The target is the nitroimidazole reductase NimA, of the pyridoxamine 5'-phosphate oxidase superfamily.

Target sequence: MKTKPSAAVERLAPEECWDLLAQTNVGRLAVLVDGHPDIFPVNYVLDGESIVFRTGAGTKFWSTLTTPCALESDGYRTFSGKAWSVVVRGQTHLILDRQERSDVDALGLDPWQPGTKDCYLRLTPNAVTGRRFKTKRPDLWGTPLERRPTGRLPLAPTPGVSAKHIKDGTTL

Starting minibinder sequence: SERVRRAIEKVLAIDPGLRYNSVFISGRYPGLVNIYFFYRDSPVVVHRRERDGRVTVSVYTFEMPEEEGERLRRRILEALR

The two are predicted to dock like this:
Amino acid sequence: MKTKPSAAVERLAPEECWDLLAQTNVGRLAVLVDGHPDIFPVNYVLDGESIVFRTGAGTKFWSTLTTPCALESDGYRTFSGKAWSVVVRGQTHLILDRQERSDVDALGLDPWQPGTKDCYLRLTPNAVTGRRFKTKRPDLWGTPLERRPTGRLPLAPTPGVSAKHIKDGTTL
Amino acid sequence: SERVRRAIEKVLAIDPGLRYNSVFISGRYPGLVNIYFFYRDSPVVVHRRERDGRVTVSVYTFEMPEEEGERLRRRILEALR
Repeated sequence: MKTKPSAAVERLAPEECWDLLAQTNVGRLAVLVDGHPDIFPVNYVLDGESIVFRTGAGTKFWSTLTTPCALESDGYRTFSGKAWSVVVRGQTHLILDRQERSDVDALGLDPWQPGTKDCYLRLTPNAVTGRRFKTKRPDLWGTPLERRPTGRLPLAPTPGVSAKHIKDGTTL
Repeated sequence: SERVRRAIEKVLAIDPGLRYNSVFISGRYPGLVNIYFFYRDSPVVVHRRERDGRVTVSVYTFEMPEEEGERLRRRILEALR
């Protein structure tokens, strides 16, 4: 019998990775919290080759800003029998500019938890990788790691935001 | 980024309760910088954006009484002038 690598994992070009990410709006954000990996489900939208999402994670999450993070998303196409997985690595920053927040809202970014104030975050990538392969067990793909609510995070209250600024002439 | 380093030093000199956490410098948006601090246990962000040749610097405080936050934001903005 011949073992054929035709079921081998297909490595995806970056452009195709972004195309696949655009086909879903749920991912898993991996961060380091106090030296431990944590994973949070997030609802995201793409803004070009960046990822925008909202979170209500409280003070614990603030320490993860600017640390390396990764977002994974996956799916399955019943028509082709192929599963895929994409990982975007980079770091996040707060979206604080009022016009930038309005722009991302227009992209259809859904609140993770209705009625809860939350932070807007952008993941700026420094790497994207993806895989695709044929599978005989499509029921094993796209399954969440935990029993889930319908795309919502059970989060602590969102911090309050207050802003002041001065136009032109600052040293920064 | 020497501009950012100088800004961090100026902010830290204001009050011993301020500590530096981290900085994000955007490659996507020109002149966009977020400098993250804590004032005691409360987050503080200094946000710089450049648009149409104009620079704005904004300060955000979180989890802080409004009057305390207003005073801190004003002190930070003055120090960055």

All structures and binding effects here are model predictions, and experiments might show something different.

## Positions 58 and 77

If the S58D+L77R variant were made, would it lose grip on the target? No, its predicted grip stays about the same. In the binder's fourth strand, S58 hydrogen-bonds to target H165, whereas D58 only grazes target T170. In the second helix, L77 rests against target K164 and I166, while R77 forms a salt bridge with target D168. The binder shifts and leaves target T66, so the new charge pair may just offset the losses. The starting sequence remains the working design.

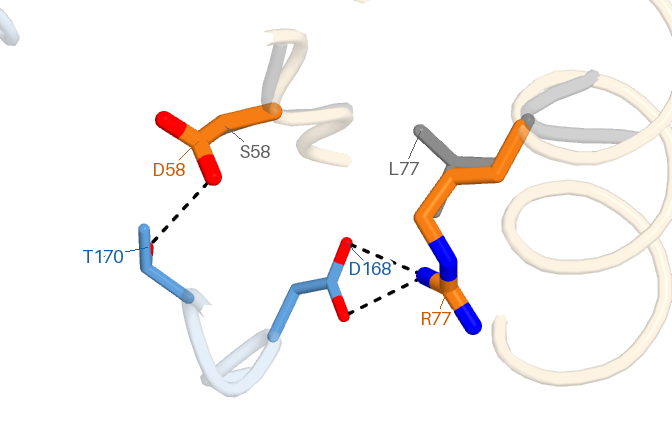
S58D+L77R near target D168 and T170, with the old binder laid onto the new pose; old side chains are gray, new ones orange and target residues blue. Here and below, any dashes link polar atoms that lie close in one sampled model; only those that persist from model to model count as bonds in the text.

## Positions 38 and 49

Is F38V+R49K expected to increase the binder's affinity for the target? No, little change is expected. The second-strand F38 leans on target W62, and the smaller valine meets target T66 instead as the binder shifts. In the third strand, K49 keeps the positive charge of R49 and its salt bridge to target D97. Neither replacement is kept.

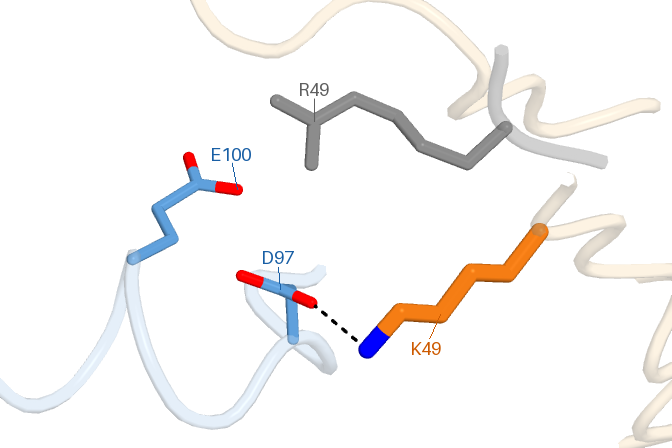
R49K with target D97 and E100.

## Positions 24 and 28

What does F24T+R28L do to predicted affinity? Nothing meaningful. In the binder's first strand, T24 keeps the contact F24 has with target H93, adds a hydrogen bond to it and touches target T66. In the following loop, L28 gives up arginine's salt bridge to target D47 but also removes a positive charge beside target R122. Gains and losses plausibly cancel, and the working design is unchanged.

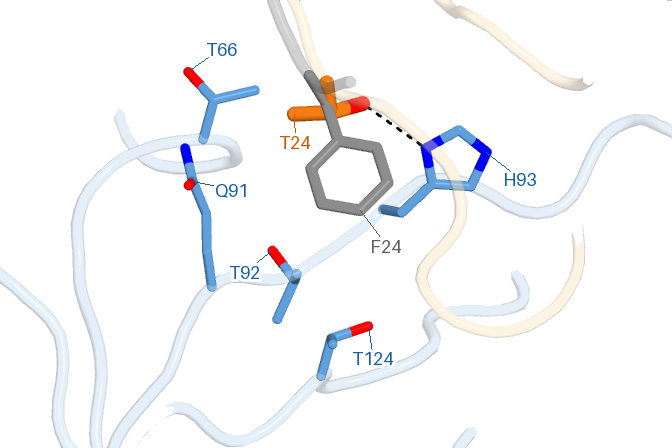
F24T with target T66, Q91, T92, H93 and T124.

## Position 59

Would the V59Q variant lose grip on the target? Yes, its predicted grip loosens greatly. V59, in the binder's fourth strand, only brushes target S162, A163 and K164, and with glutamine the complex cannot be modelled reliably. Such light contacts do not explain the drop. Valine favors strands, so it may support the edge that pairs with the target's backbone. V59 stays.

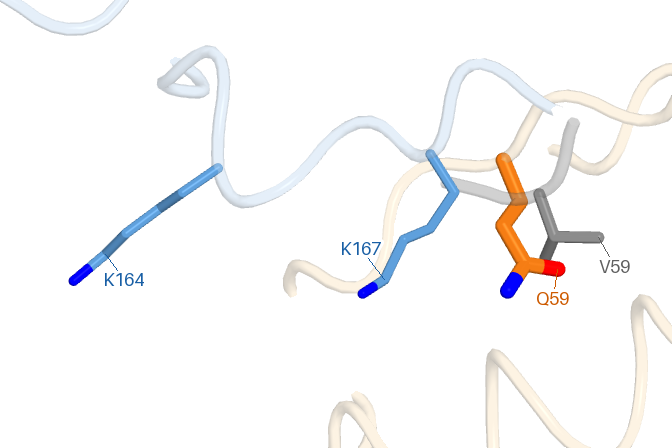
V59Q with target K164 and K167.

## Position 80

Is L80F expected to increase affinity? No, it is expected to stay about level. At the end of the binder's second helix, L80 makes a backbone hydrogen bond with target T171. F80 instead bonds through its backbone to target K164 and lies against target L172. The binder shifts, with V55 and V57 pairing to target I166 and K164, apparently an equally acceptable alignment of the strands. L80 is retained.

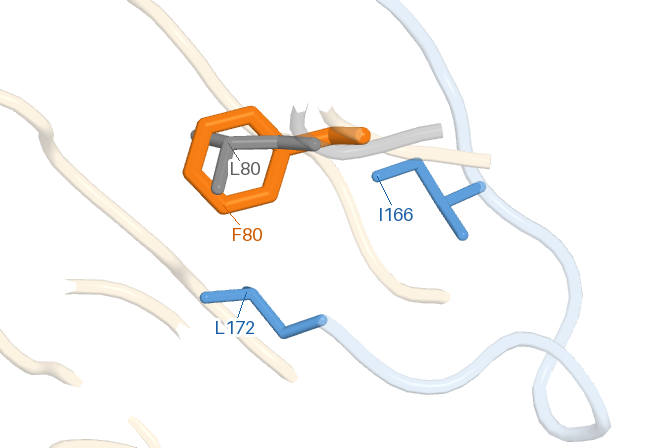
L80F near target I166 and L172, with the old binder laid onto the new pose.

## Positions 32 and 63

What does L32Y+E63H do to predicted affinity? It lowers it sharply. The binder's second-strand L32 scarcely reaches target E100, while its loop residue E63 hydrogen-bonds to target T59 and touches target P159. The variant has no dependable placement on the target. Tyrosine may crowd its surroundings, or histidine may be a poor substitute for the carboxylate, but the effects cannot be separated. Both are dropped.

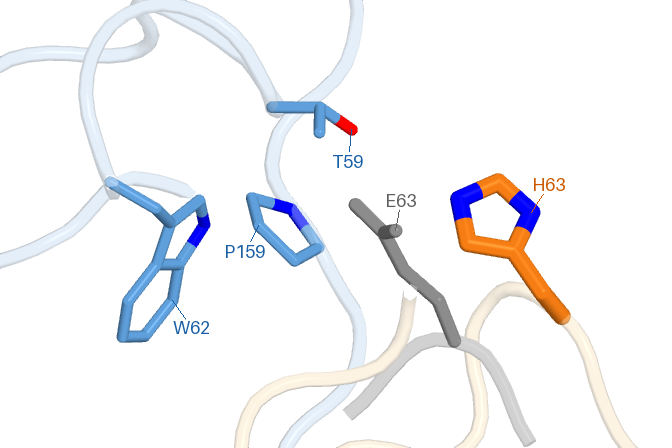
E63H near target T59, W62 and P159, with the variant laid onto the earlier design's pose.

## Position 34

Would the N34P variant hold the target less tightly? Yes, far less tightly, according to the prediction. N34, in the binder's second strand, hydrogen-bonds to the backbone of target L94, and with proline no reliable complex emerges. Proline cannot donate a hydrogen bond and tends to disrupt strands, so the harm may extend to the binder's fold. The working design keeps N34.

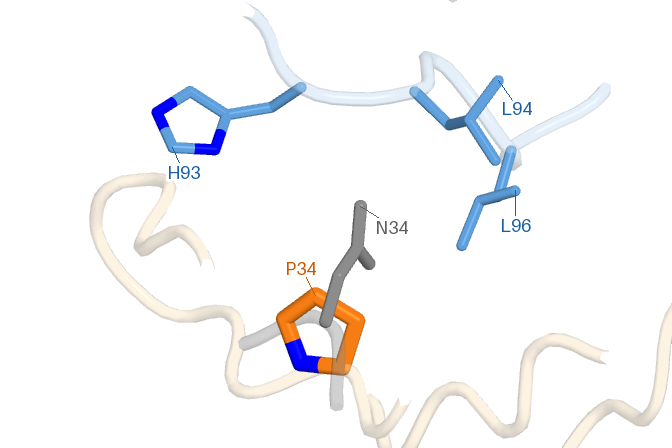
N34P with target H93, L94 and L96.

## Positions 27 and 47

Is G27P+H47E expected to increase affinity? Yes, a large increase is expected. The binder's loop residue G27 has no steady contact, whereas P27 sits against target T124 and may stiffen the loop. In the third strand, H47 touches target L96, while E47 puts a negative charge near target D97, which looks unfavorable. Binder N34 also loses its bond to target L94.

The contacts explain the gain only in part, and neither replacement can be credited alone. Both enter the working design.

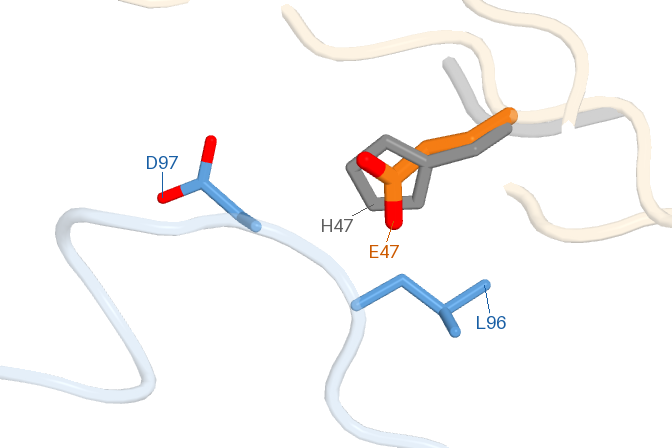
H47E with target L96 and D97.

## Positions 24 and 38

What does F24N+F38T do to predicted affinity? It lowers it greatly. Binder F24 now lies against target H93 and T124, and N24 keeps only H93, to which it hydrogen-bonds. T38 barely reaches target W62, which F38 rests on. The binder shifts, and its S22 loses target T66.

Each ring was replaced earlier with little net effect, though with other side chains and in the starting design. Losing both together may remove too much nonpolar surface. Both phenylalanines stay.

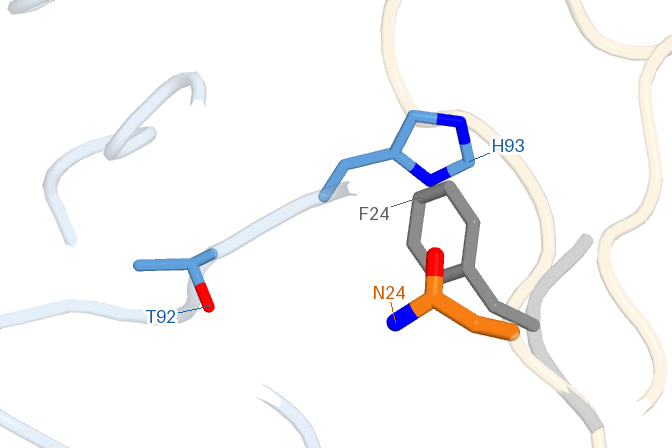
F24N near target T92 and H93, with the old binder laid onto the new pose.

## Positions 34 and 38

If the N34R+F38Y variant were made, would it lose grip? Yes, a large loss is predicted. In the working design, N34 only skims target L94 and L96, and F38 contacts target W62. With both second-strand replacements, the binder's position becomes uncertain. A long, charged arginine may fit poorly beside the leucines, or tyrosine's hydroxyl may lack room. Either could be responsible, and neither is adopted.

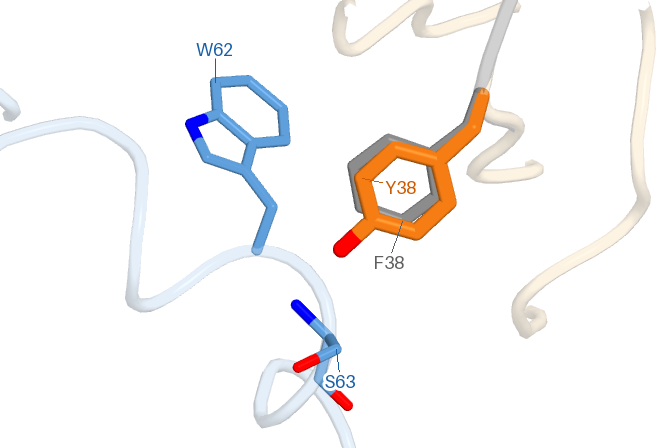
F38Y near target W62 and S63, with the variant laid onto the earlier design's pose.

## Position 34 again

Is N34Q expected to increase affinity? Yes, an increase is expected. Where binder N34 only skims target L94 and L96, Q34 hydrogen-bonds to the backbone of L94, restoring the link lost with G27P+H47E. Glutamine offers the same neutral amide on a side chain one carbon longer, which probably gives it the reach it needs. N34Q joins the working design.

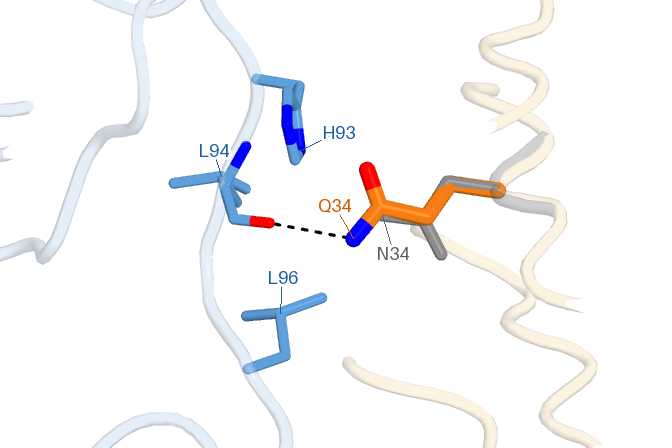
N34Q near target H93, L94 and L96, with the old binder laid onto the new pose.

## Position 62

What does F62L do to predicted affinity? It leaves it about steady. Binder F62, in the fourth strand, nestles against target W62 and V161. Leucine keeps W62 and trades V161 for target L94, suggesting that this hydrophobic patch accepts an aliphatic side chain as well as a ring. F62 remains.

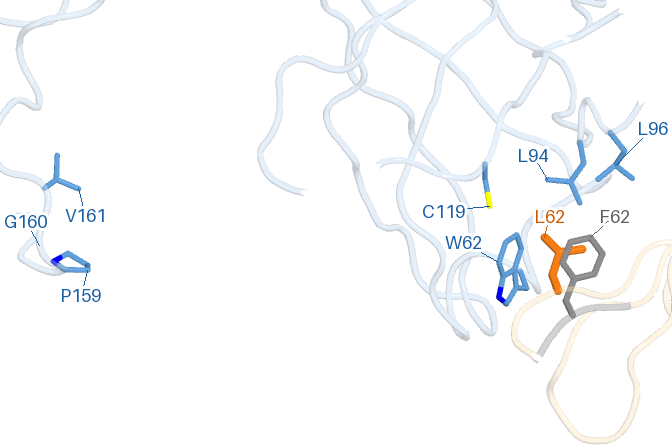
F62L with target W62, L94, L96, C119, P159, G160 and V161.

## Position 66

Would the E66H variant lose grip on the target? No, its modelled grip is about the same. E66, in the binder's second helix, hydrogen-bonds to target S162, while histidine makes no lasting contact. The bond seems to add little, perhaps because water can satisfy the same groups. The working design keeps E66.

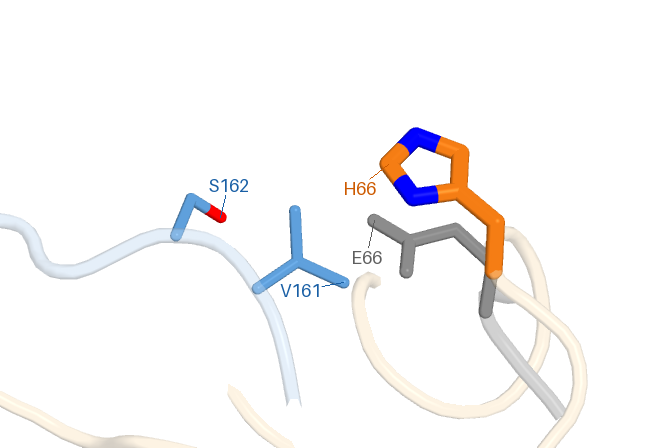
E66H with target V161 and S162.

## Position 43

Is P43I expected to increase affinity? No real change is expected. Proline and isoleucine both offer nonpolar surface from the binder's third strand to target W62, which may be all this spot needs. The binder shifts and picks up contacts with target T59 and S63, without a net benefit. P43 stays.

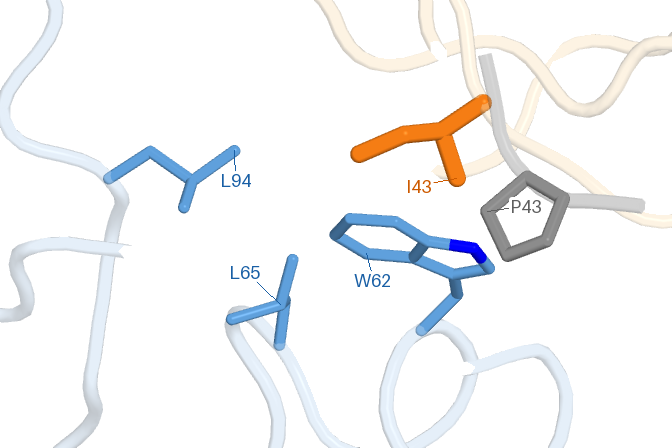
P43I with target W62, L65 and L94.

## Position 70

What does E70G do to predicted affinity? Nothing meaningful. Neither side of this exchange in the binder's second helix gives a steady contact with the target. Glycine usually destabilizes helices, but no cost is apparent here. The replacement is not carried forward.

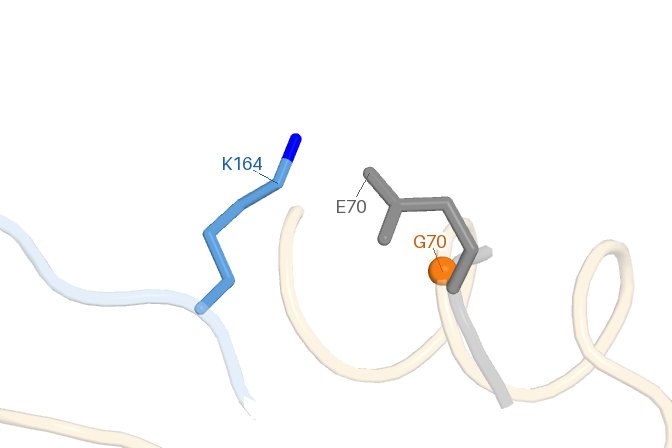
E70G with target K164.

## What the target wants

The best design is G27P+N34Q+H47E, predicted to bind far better than the start and modelled with a confident interface.

Final sequence: SERVRRAIEKVLAIDPGLRYNSVFISPRYPGLVQIYFFYRDSPVVVERRERDGRVTVSVYTFEMPEEEGERLRRRILEALR

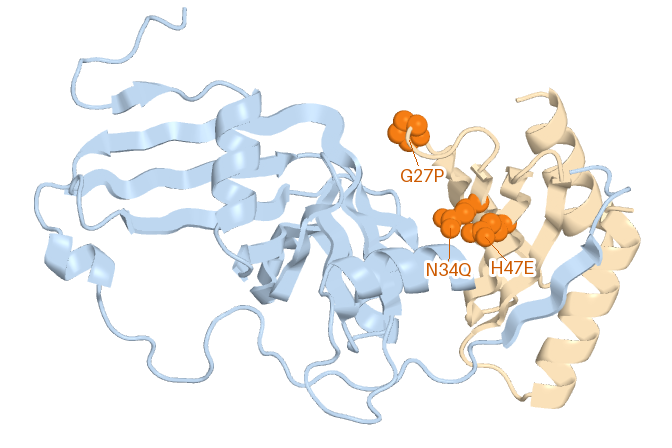
The whole final complex, with the target pale blue, the binder pale orange and side chains that differ from the start as orange spheres.

The predictions favor a binder whose fourth strand pairs with the target's backbone, through binder V57, V59 and T61 against target I166, K164 and S162. They also favor nonpolar cover for target W62, L94 and L96, supplied by binder Y36, P43, V45, Y60 and F62. Positions 43 and 62 accept other hydrophobic side chains, while 66 and 70 tolerate the changes tried.

At binder position 34, the favored side chain is glutamine, a neutral amide that reaches the backbone of target L94. P27, against target T124, and E47 are supported only as a pair. Around this core, binder R28, R49 and R51 supply positive charges to target D47, D97 and E100, and binder E63 hydrogen-bonds to target T59 and W62.

The predictions argue against proline at binder position 34 and glutamine at 59. They also disfavor L32Y+E63H, F24N+F38T and N34R+F38Y, although the responsible replacement in each pair remains unknown.